The starting design is an antibody Fv, made of a heavy and a light variable domain, set against the DNA-directed RNA polymerase subunit Rpo11.

Target: MDLRVIEKDDAELTIEVAGENHTFMNVLKGTLLETDGVTAASYDMNPEQSGGQTEPLLTIKTDGDVDPVDALQAAAGHTSQKLQSFADTFEAAV

Starting design: VH: EVQLVESGGGLVQPGGSLRLSCAASGYTFSDSYIHWVRQAPGKGLEWVGYNFAKKGKTNYNEKFKGRFTISSDKSKNTAYLQMNSLRAEDTAVYYCSRQFRSGYFDYWGQGTLVTVSS VL: DIQMTQSPSSLSASVGDRVTITCRASQAIYKILAWYQQKPGKAPKLLIYSASKLYTGVPSRFSGSGSGTDFTLTISSLQPEDFATYYCQEAFSYPLTFGQGTKVEIK

Binder residues carry the prefix H: (heavy) or L: (light), and target residues have none. Numbering is sequential along each chain. All structures and outcomes here are computed, and none has been checked by experiment.

The heavy chain mainly faces acidic target loops. H:Tyr33 hydrogen-bonds to the Gly37 backbone, H:Phe52 rests against Asp63 and Gly64, and H:Lys54 pairs with Asp63. From CDR-H3, the H:Arg101 backbone bonds to Asp65, while H:Ser102 bonds to Asp70 and the Asp67 backbone. Asp36 is shared by H:Tyr50, H:Lys57 and L:Tyr94.

The light chain covers a helix, with L:Ile32 on Ala74, L:Tyr30 on Gly77, L:Gln27 at Gln81 and L:Phe92 stretching from Ala74 to Gln81. Each trial alters the incumbent, the best design so far, which is initially this one.

## Trial 1: CDR-H2

Is binding predicted to survive H:F52E intact?

Result: No, it weakens sharply. The phenylalanine lies against Asp63 and Gly64, whereas the glutamate variant cannot be placed reliably. Trading a broad ring for a negative charge beside an aspartate probably costs packing and adds repulsion.

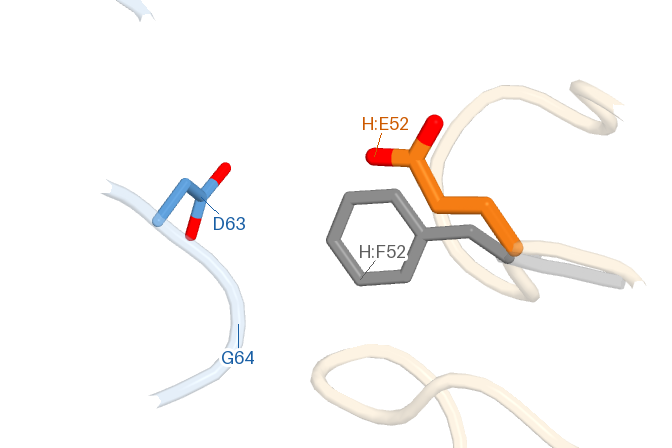
H:F52E is overlaid on the incumbent's pose near Asp63 and Gly64, with the old side chain gray, the new one orange and target residues blue. Throughout, dashed lines are the polar contacts of just the one model drawn; the text follows the consensus of the predictions, so the two can differ.

## Trial 2: CDR-H3 and CDR-L3

Evaluate H:R101E/L:F92L/L:S93L: is the predicted binder better, worse or equivalent?

Result: Much worse, with no dependable pose. In the incumbent, the H:Arg101 backbone bonds to Asp65, L:Phe92 covers the helix and bonds to His78 through its backbone, and L:Ser93 only grazes His78. A glutamate among the aspartates is a plausible liability, but these changes cannot be judged separately.

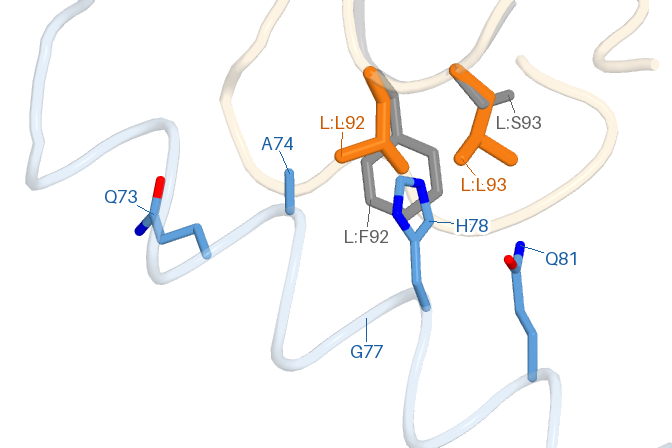
L:F92L/L:S93L is overlaid on the incumbent's pose beside Ala74, Gly77, His78 and Gln81.

## Trial 3: CDR-H3 and CDR-L3

Does H:S102T/L:A91Y/L:F92Y make this a better binder in the model?

Result: No, a far worse one, whose placement is uncertain. Threonine adds a methyl group where H:Ser102 meets Asp67 and Asp70. L:Ala91, which has no stable target contact, becomes a large ring, and L:Phe92 gains a hydroxyl next to the helix. Every change adds bulk, so crowding is one possible cause.

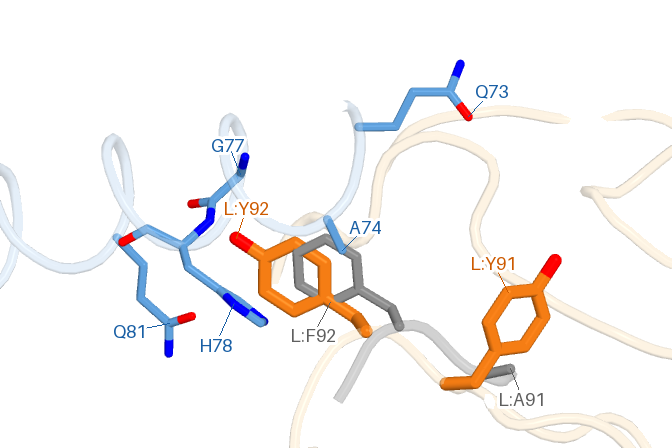
L:A91Y/L:F92Y is shown with Gln73, Ala74, Gly77, His78 and Gln81.

## Trial 4: CDR-H1, CDR-H2 and CDR-L3

Does modelled binding come through H:Y33R/H:F52Y/L:Y94F intact?

Result: Yes, and it improves greatly, making this the incumbent. Where H:Tyr33 touched Gly37 and Gly64, H:Arg33 forms salt bridges with Asp36, Asp63 and Asp65, and its backbone bonds to Asp65. H:Tyr52 stays against Asp63, adds a hydrogen bond to that residue's backbone and lies on Asp65. L:Phe94 still touches Asp36 but lacks the tyrosine's hydrogen bond.

Nearby, H:Gln99 gains a bond to Asp65, H:Arg101 exchanges its backbone bond there for a salt bridge with Asp70, and H:Lys54 leaves Asp63. A positive charge amid clustered carboxylates makes chemical sense, although the gain belongs to the changes as a set.

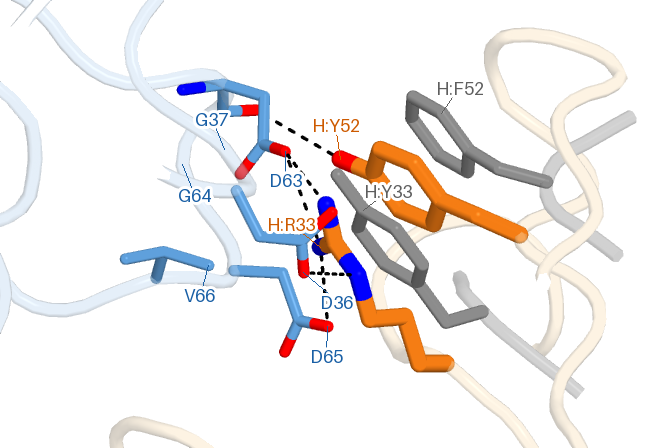
H:Y33R/H:F52Y is shown with Asp36, Gly37, Asp63, Gly64 and Asp65.

## Trial 5: CDR-H1 and CDR-H3

Is H:D31E/H:S32Y/H:S102E expected to give a better, worse or equivalent binder?

Result: A far worse one, and no trustworthy complex emerges. H:Asp31 and H:Ser32 only brush Asp65 in the incumbent, while H:Ser102 sits against Asp70. Glutamate at H:102 could be repelled by Asp70, though the larger CDR-H1 side chains may also contribute.

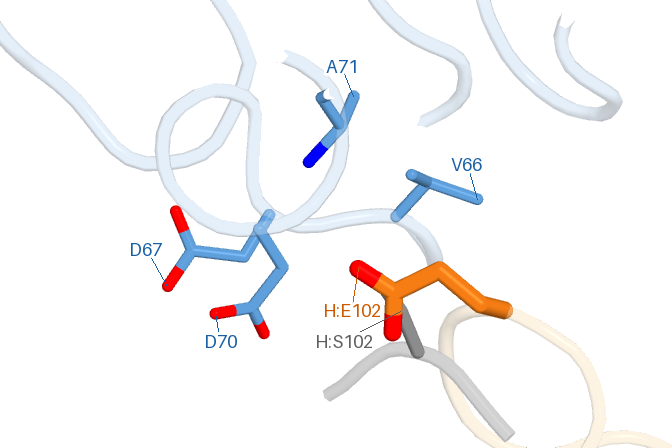
H:S102E is shown with Val66, Asp67, Asp70 and Ala71.

## Trial 6: CDR-H1, CDR-H2 and CDR-L3

Is H:R33Y/H:K55S/L:S93Y predicted to make a better binder?

Result: No, a much worse one, without a reliable pose. H:Lys55 and L:Ser93 have only glancing contact with Asp63 and His78, respectively. Losing the salt bridges of H:Arg33 is therefore the likeliest cause, though this trial does not isolate it.

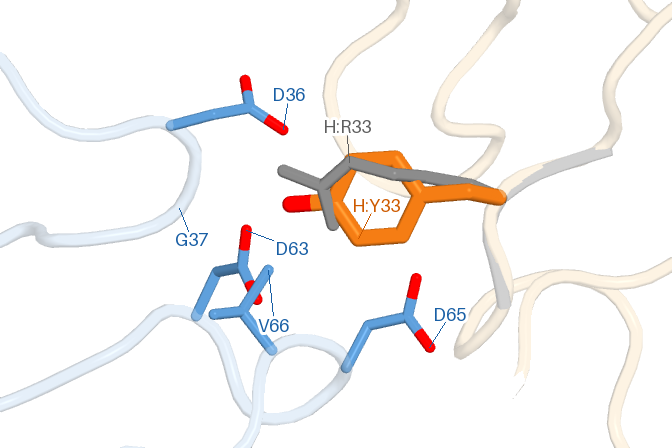
H:R33Y is overlaid on the incumbent's pose among Asp36, Asp63 and Asp65.

## Trial 7: CDR-H1

Does computed binding survive H:S32R intact?

Result: Yes, and it improves, so the change joins the incumbent. The serine scarcely reaches Asp65, while the longer arginine lies against it. No salt bridge is seen between them, so the benefit presumably comes from closer contact and more positive charge near an acidic loop.

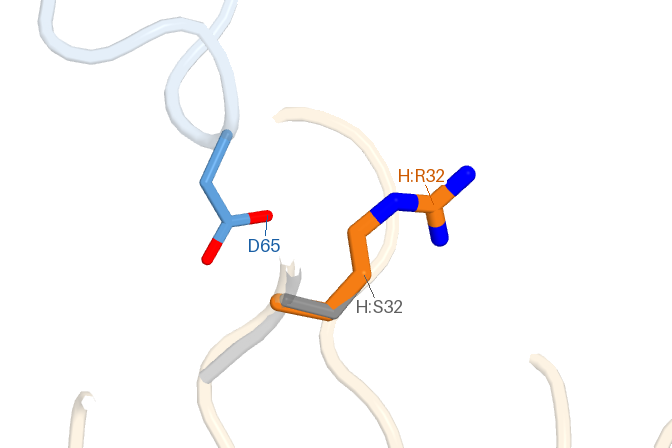
H:S32R is shown beside Asp65.

## Trial 8: CDR-H2, CDR-L1 and CDR-L3

Evaluate H:Y52N/L:I32L/L:F92Y: better, worse or equivalent in the prediction?

Result: Far worse, and the model cannot settle on a pose. Asparagine is probably too small to replace the ring of H:Tyr52 against Asp63 and Asp65. The light-chain changes also alter the side chains on Ala74, Gly77 and His78, so the cause remains open.

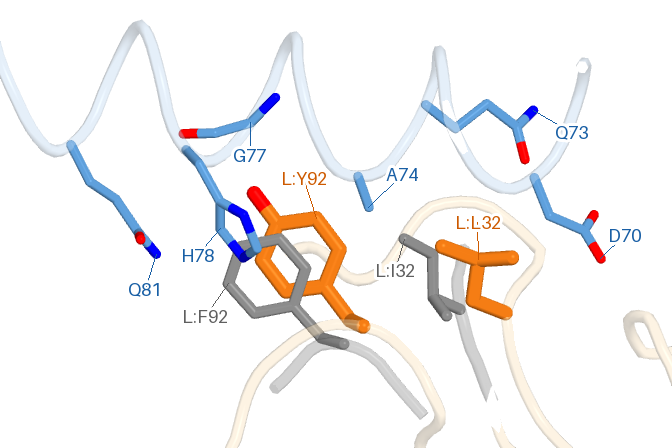
L:I32L/L:F92Y is shown with Asp70, Ala74, Gly77 and His78.

## Trial 9: CDR-H3, CDR-L1 and CDR-L3

Does H:R101L/L:I32T/L:F92H improve the modelled binder?

Result: No, it is much worse and has no convincing placement. In the incumbent, H:Arg101 forms salt bridges with Asp67 and Asp70, plus a backbone-to-backbone bond with Asp67. Leucine cannot pair with those charges, while threonine and histidine bring polarity to the contacts with Ala74, Gly77 and His78. Both effects could matter.

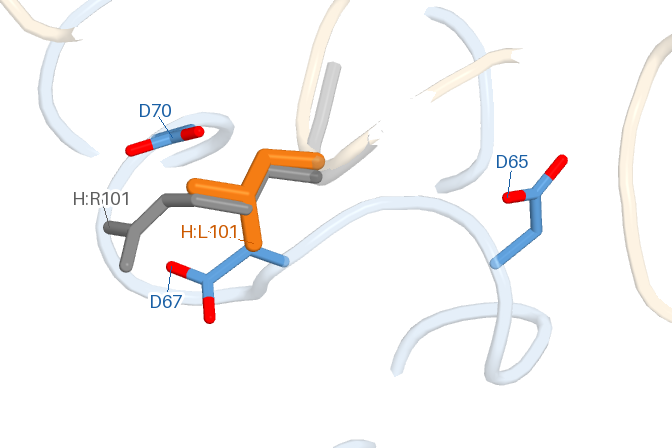
H:R101L is overlaid on the incumbent's pose near Asp65, Asp67 and Asp70.

## Trial 10: CDR-H1

Is binding expected to survive H:R33Y alone?

Result: No, it weakens severely, and the pose becomes unreliable. This isolates the arginine's importance, which most likely lies in its salt bridges to Asp36, Asp63 and Asp65. Tyrosine was accommodated in the starting design, but in this setting it cannot stand in for arginine, even with H:Arg32 next door.

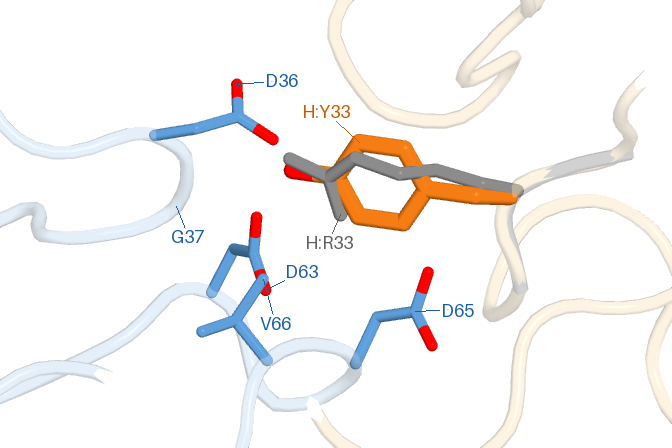
H:R33Y is overlaid on the incumbent's pose with Asp36, Gly37, Asp63 and Asp65.

## Trial 11: All the heavy-chain CDRs

Evaluate H:R33K/H:Y52W/H:R101H: is predicted binding better, worse or equivalent?

Result: Much worse, with no credible pose. Lysine keeps the charge at H:33 but lacks the broad guanidinium group that can span several carboxylates. Tryptophan is bulkier than the tyrosine against Asp63 and Asp65, and histidine offers Asp67 and Asp70 less reach and little charge. Any of these could be responsible.

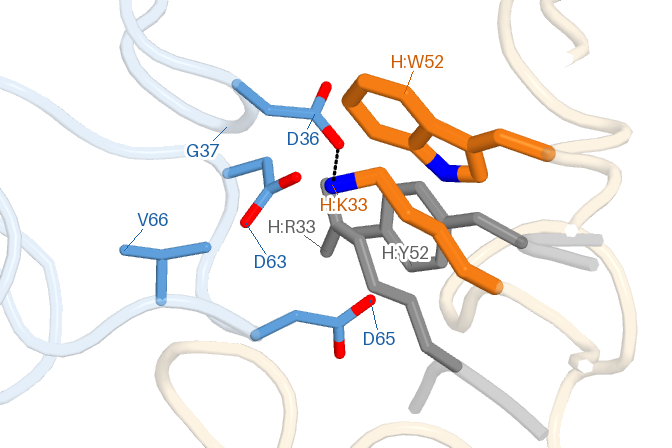
H:R33K/H:Y52W is shown with Asp36, Asp63 and Asp65.

## Trial 12: CDR-H3 and CDR-L1

Does H:R101K/L:Q27S/L:I32L make a better binder by prediction?

Result: No, a worse one. H:Lys101 keeps the salt bridge with Asp67 but loses the backbone bond and the hold on Asp70. H:Ser102 picks up a bond to the Asp67 backbone, L:Leu32 touches Asp70 as well as Ala74, and L:27 skims Gln81 as before. The contacts point to the lost arginine, without proving it is the cause.

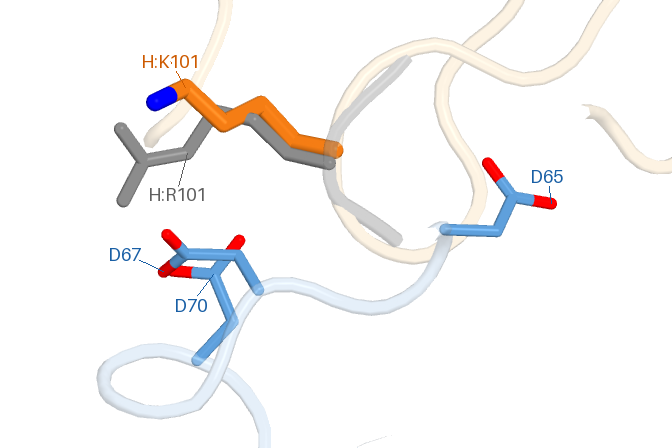
H:R101K is shown with Asp65, Asp67 and Asp70.

## Trial 13: All the heavy-chain CDRs

Does binding in the model withstand H:R33K/H:Y50H/H:S102N?

Result: No, it falls steeply, and the placement is doubtful. Besides replacing the central arginine, this trial shortens H:Tyr50, which hydrogen-bonds to Asp36, and enlarges H:Ser102, which bonds to Asp70. Both variants with H:Lys33 fare badly, suggesting that charge alone is insufficient, but each carries other changes.

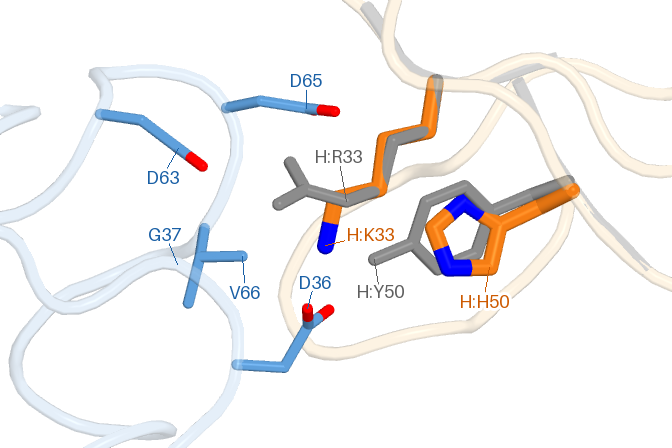
H:R33K/H:Y50H is overlaid on the incumbent's pose around Asp36, Asp63 and Asp65.

## Trial 14: CDR-L1 and CDR-L3

Is L:Y30W/L:I32V/L:F92L computed to be better, worse or equivalent?

Result: Far worse, although a pose is retained. L:Trp30 contacts Ala76 instead of Gly77, and the shorter L:Val32 leaves Ala74 and just grazes Gln73. L:Leu92 preserves the contacts with Gly77 and His78, including the backbone bond, and adds Ala74. Hydrogen bonds also appear from L:Gln27 to Gln81 and from the H:Ser102 backbone to Asp70. A poorer fit along the helix is plausible, but the contacts do not explain so large a drop.

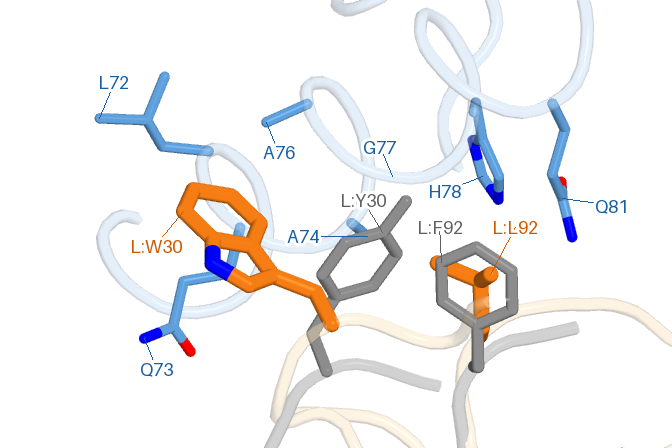
L:Y30W/L:F92L is shown with Ala74, Ala76, Gly77 and His78.

## Trial 15: CDR-H3 and CDR-L1

Does H:R101L/L:Y30F/L:I32L give a better predicted binder?

Result: No, a worse one. H:Leu101 still touches Asp67 but loses the backbone bond and the salt bridges, and H:Arg32 parts from Asp65. L:Phe30 stays on Gly77, and L:Leu32 reaches both Ala74 and Asp70. New bonds from H:Ser102 to the Asp67 backbone and from L:Gln27 to Gln81 apparently do not compensate. Because a pose survives here, H:R101L alone is unlikely to explain its loss in trial 9.

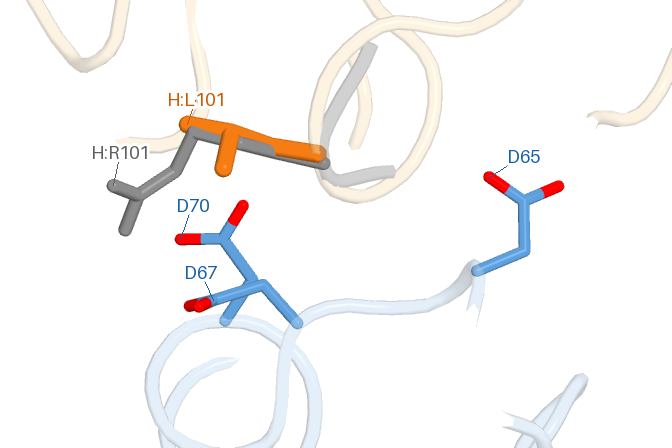
H:R101L is shown with Asp65, Asp67 and Asp70.

## What the target wants

The best design overall comes from trial 7 and carries H:S32R/H:Y33R/H:F52Y/L:Y94F. Its interface is modelled with confidence, and it is predicted to bind far better than the start.

Final design: VH: EVQLVESGGGLVQPGGSLRLSCAASGYTFSDRRIHWVRQAPGKGLEWVGYNYAKKGKTNYNEKFKGRFTISSDKSKNTAYLQMNSLRAEDTAVYYCSRQFRSGYFDYWGQGTLVTVSS VL: DIQMTQSPSSLSASVGDRVTITCRASQAIYKILAWYQQKPGKAPKLLIYSASKLYTGVPSRFSGSGSGTDFTLTISSLQPEDFATYYCQEAFSFPLTFGQGTKVEIK

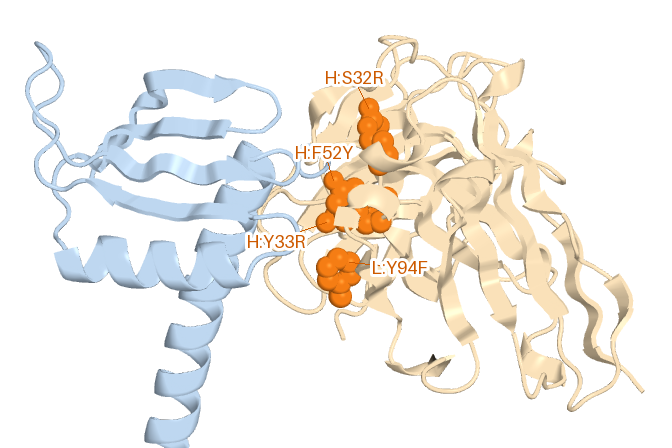
The whole final complex shows the target in pale blue, the binder in pale orange and the side chains that differ from the start as orange spheres.

The predictions favor arginines facing the acidic surface. H:Arg33, spanning Asp36, Asp63 and Asp65, and H:Arg32, against Asp65, are each supported by a single-change trial. H:Arg101 suits Asp67 and Asp70, though its replacements always come with other changes.

Around these, the favored design places H:Tyr52 on Asp63 and Asp65, H:Gln99 at Asp65 and the small H:Ser102 at Asp70. H:Tyr50, H:Lys57 and L:Phe94 surround Asp36. The helix at Ala74, Gly77 and His78 takes aromatic and hydrophobic side chains, and no tested combination improves on L:Tyr30, L:Ile32 and L:Phe92.

The predictions argue against glutamate facing the aspartates, most clearly at H:52, and against giving up H:Arg33. More tentatively, they discourage treating lysine as equivalent to arginine, enlarging H:Ser102 or reshaping several helix contacts at once.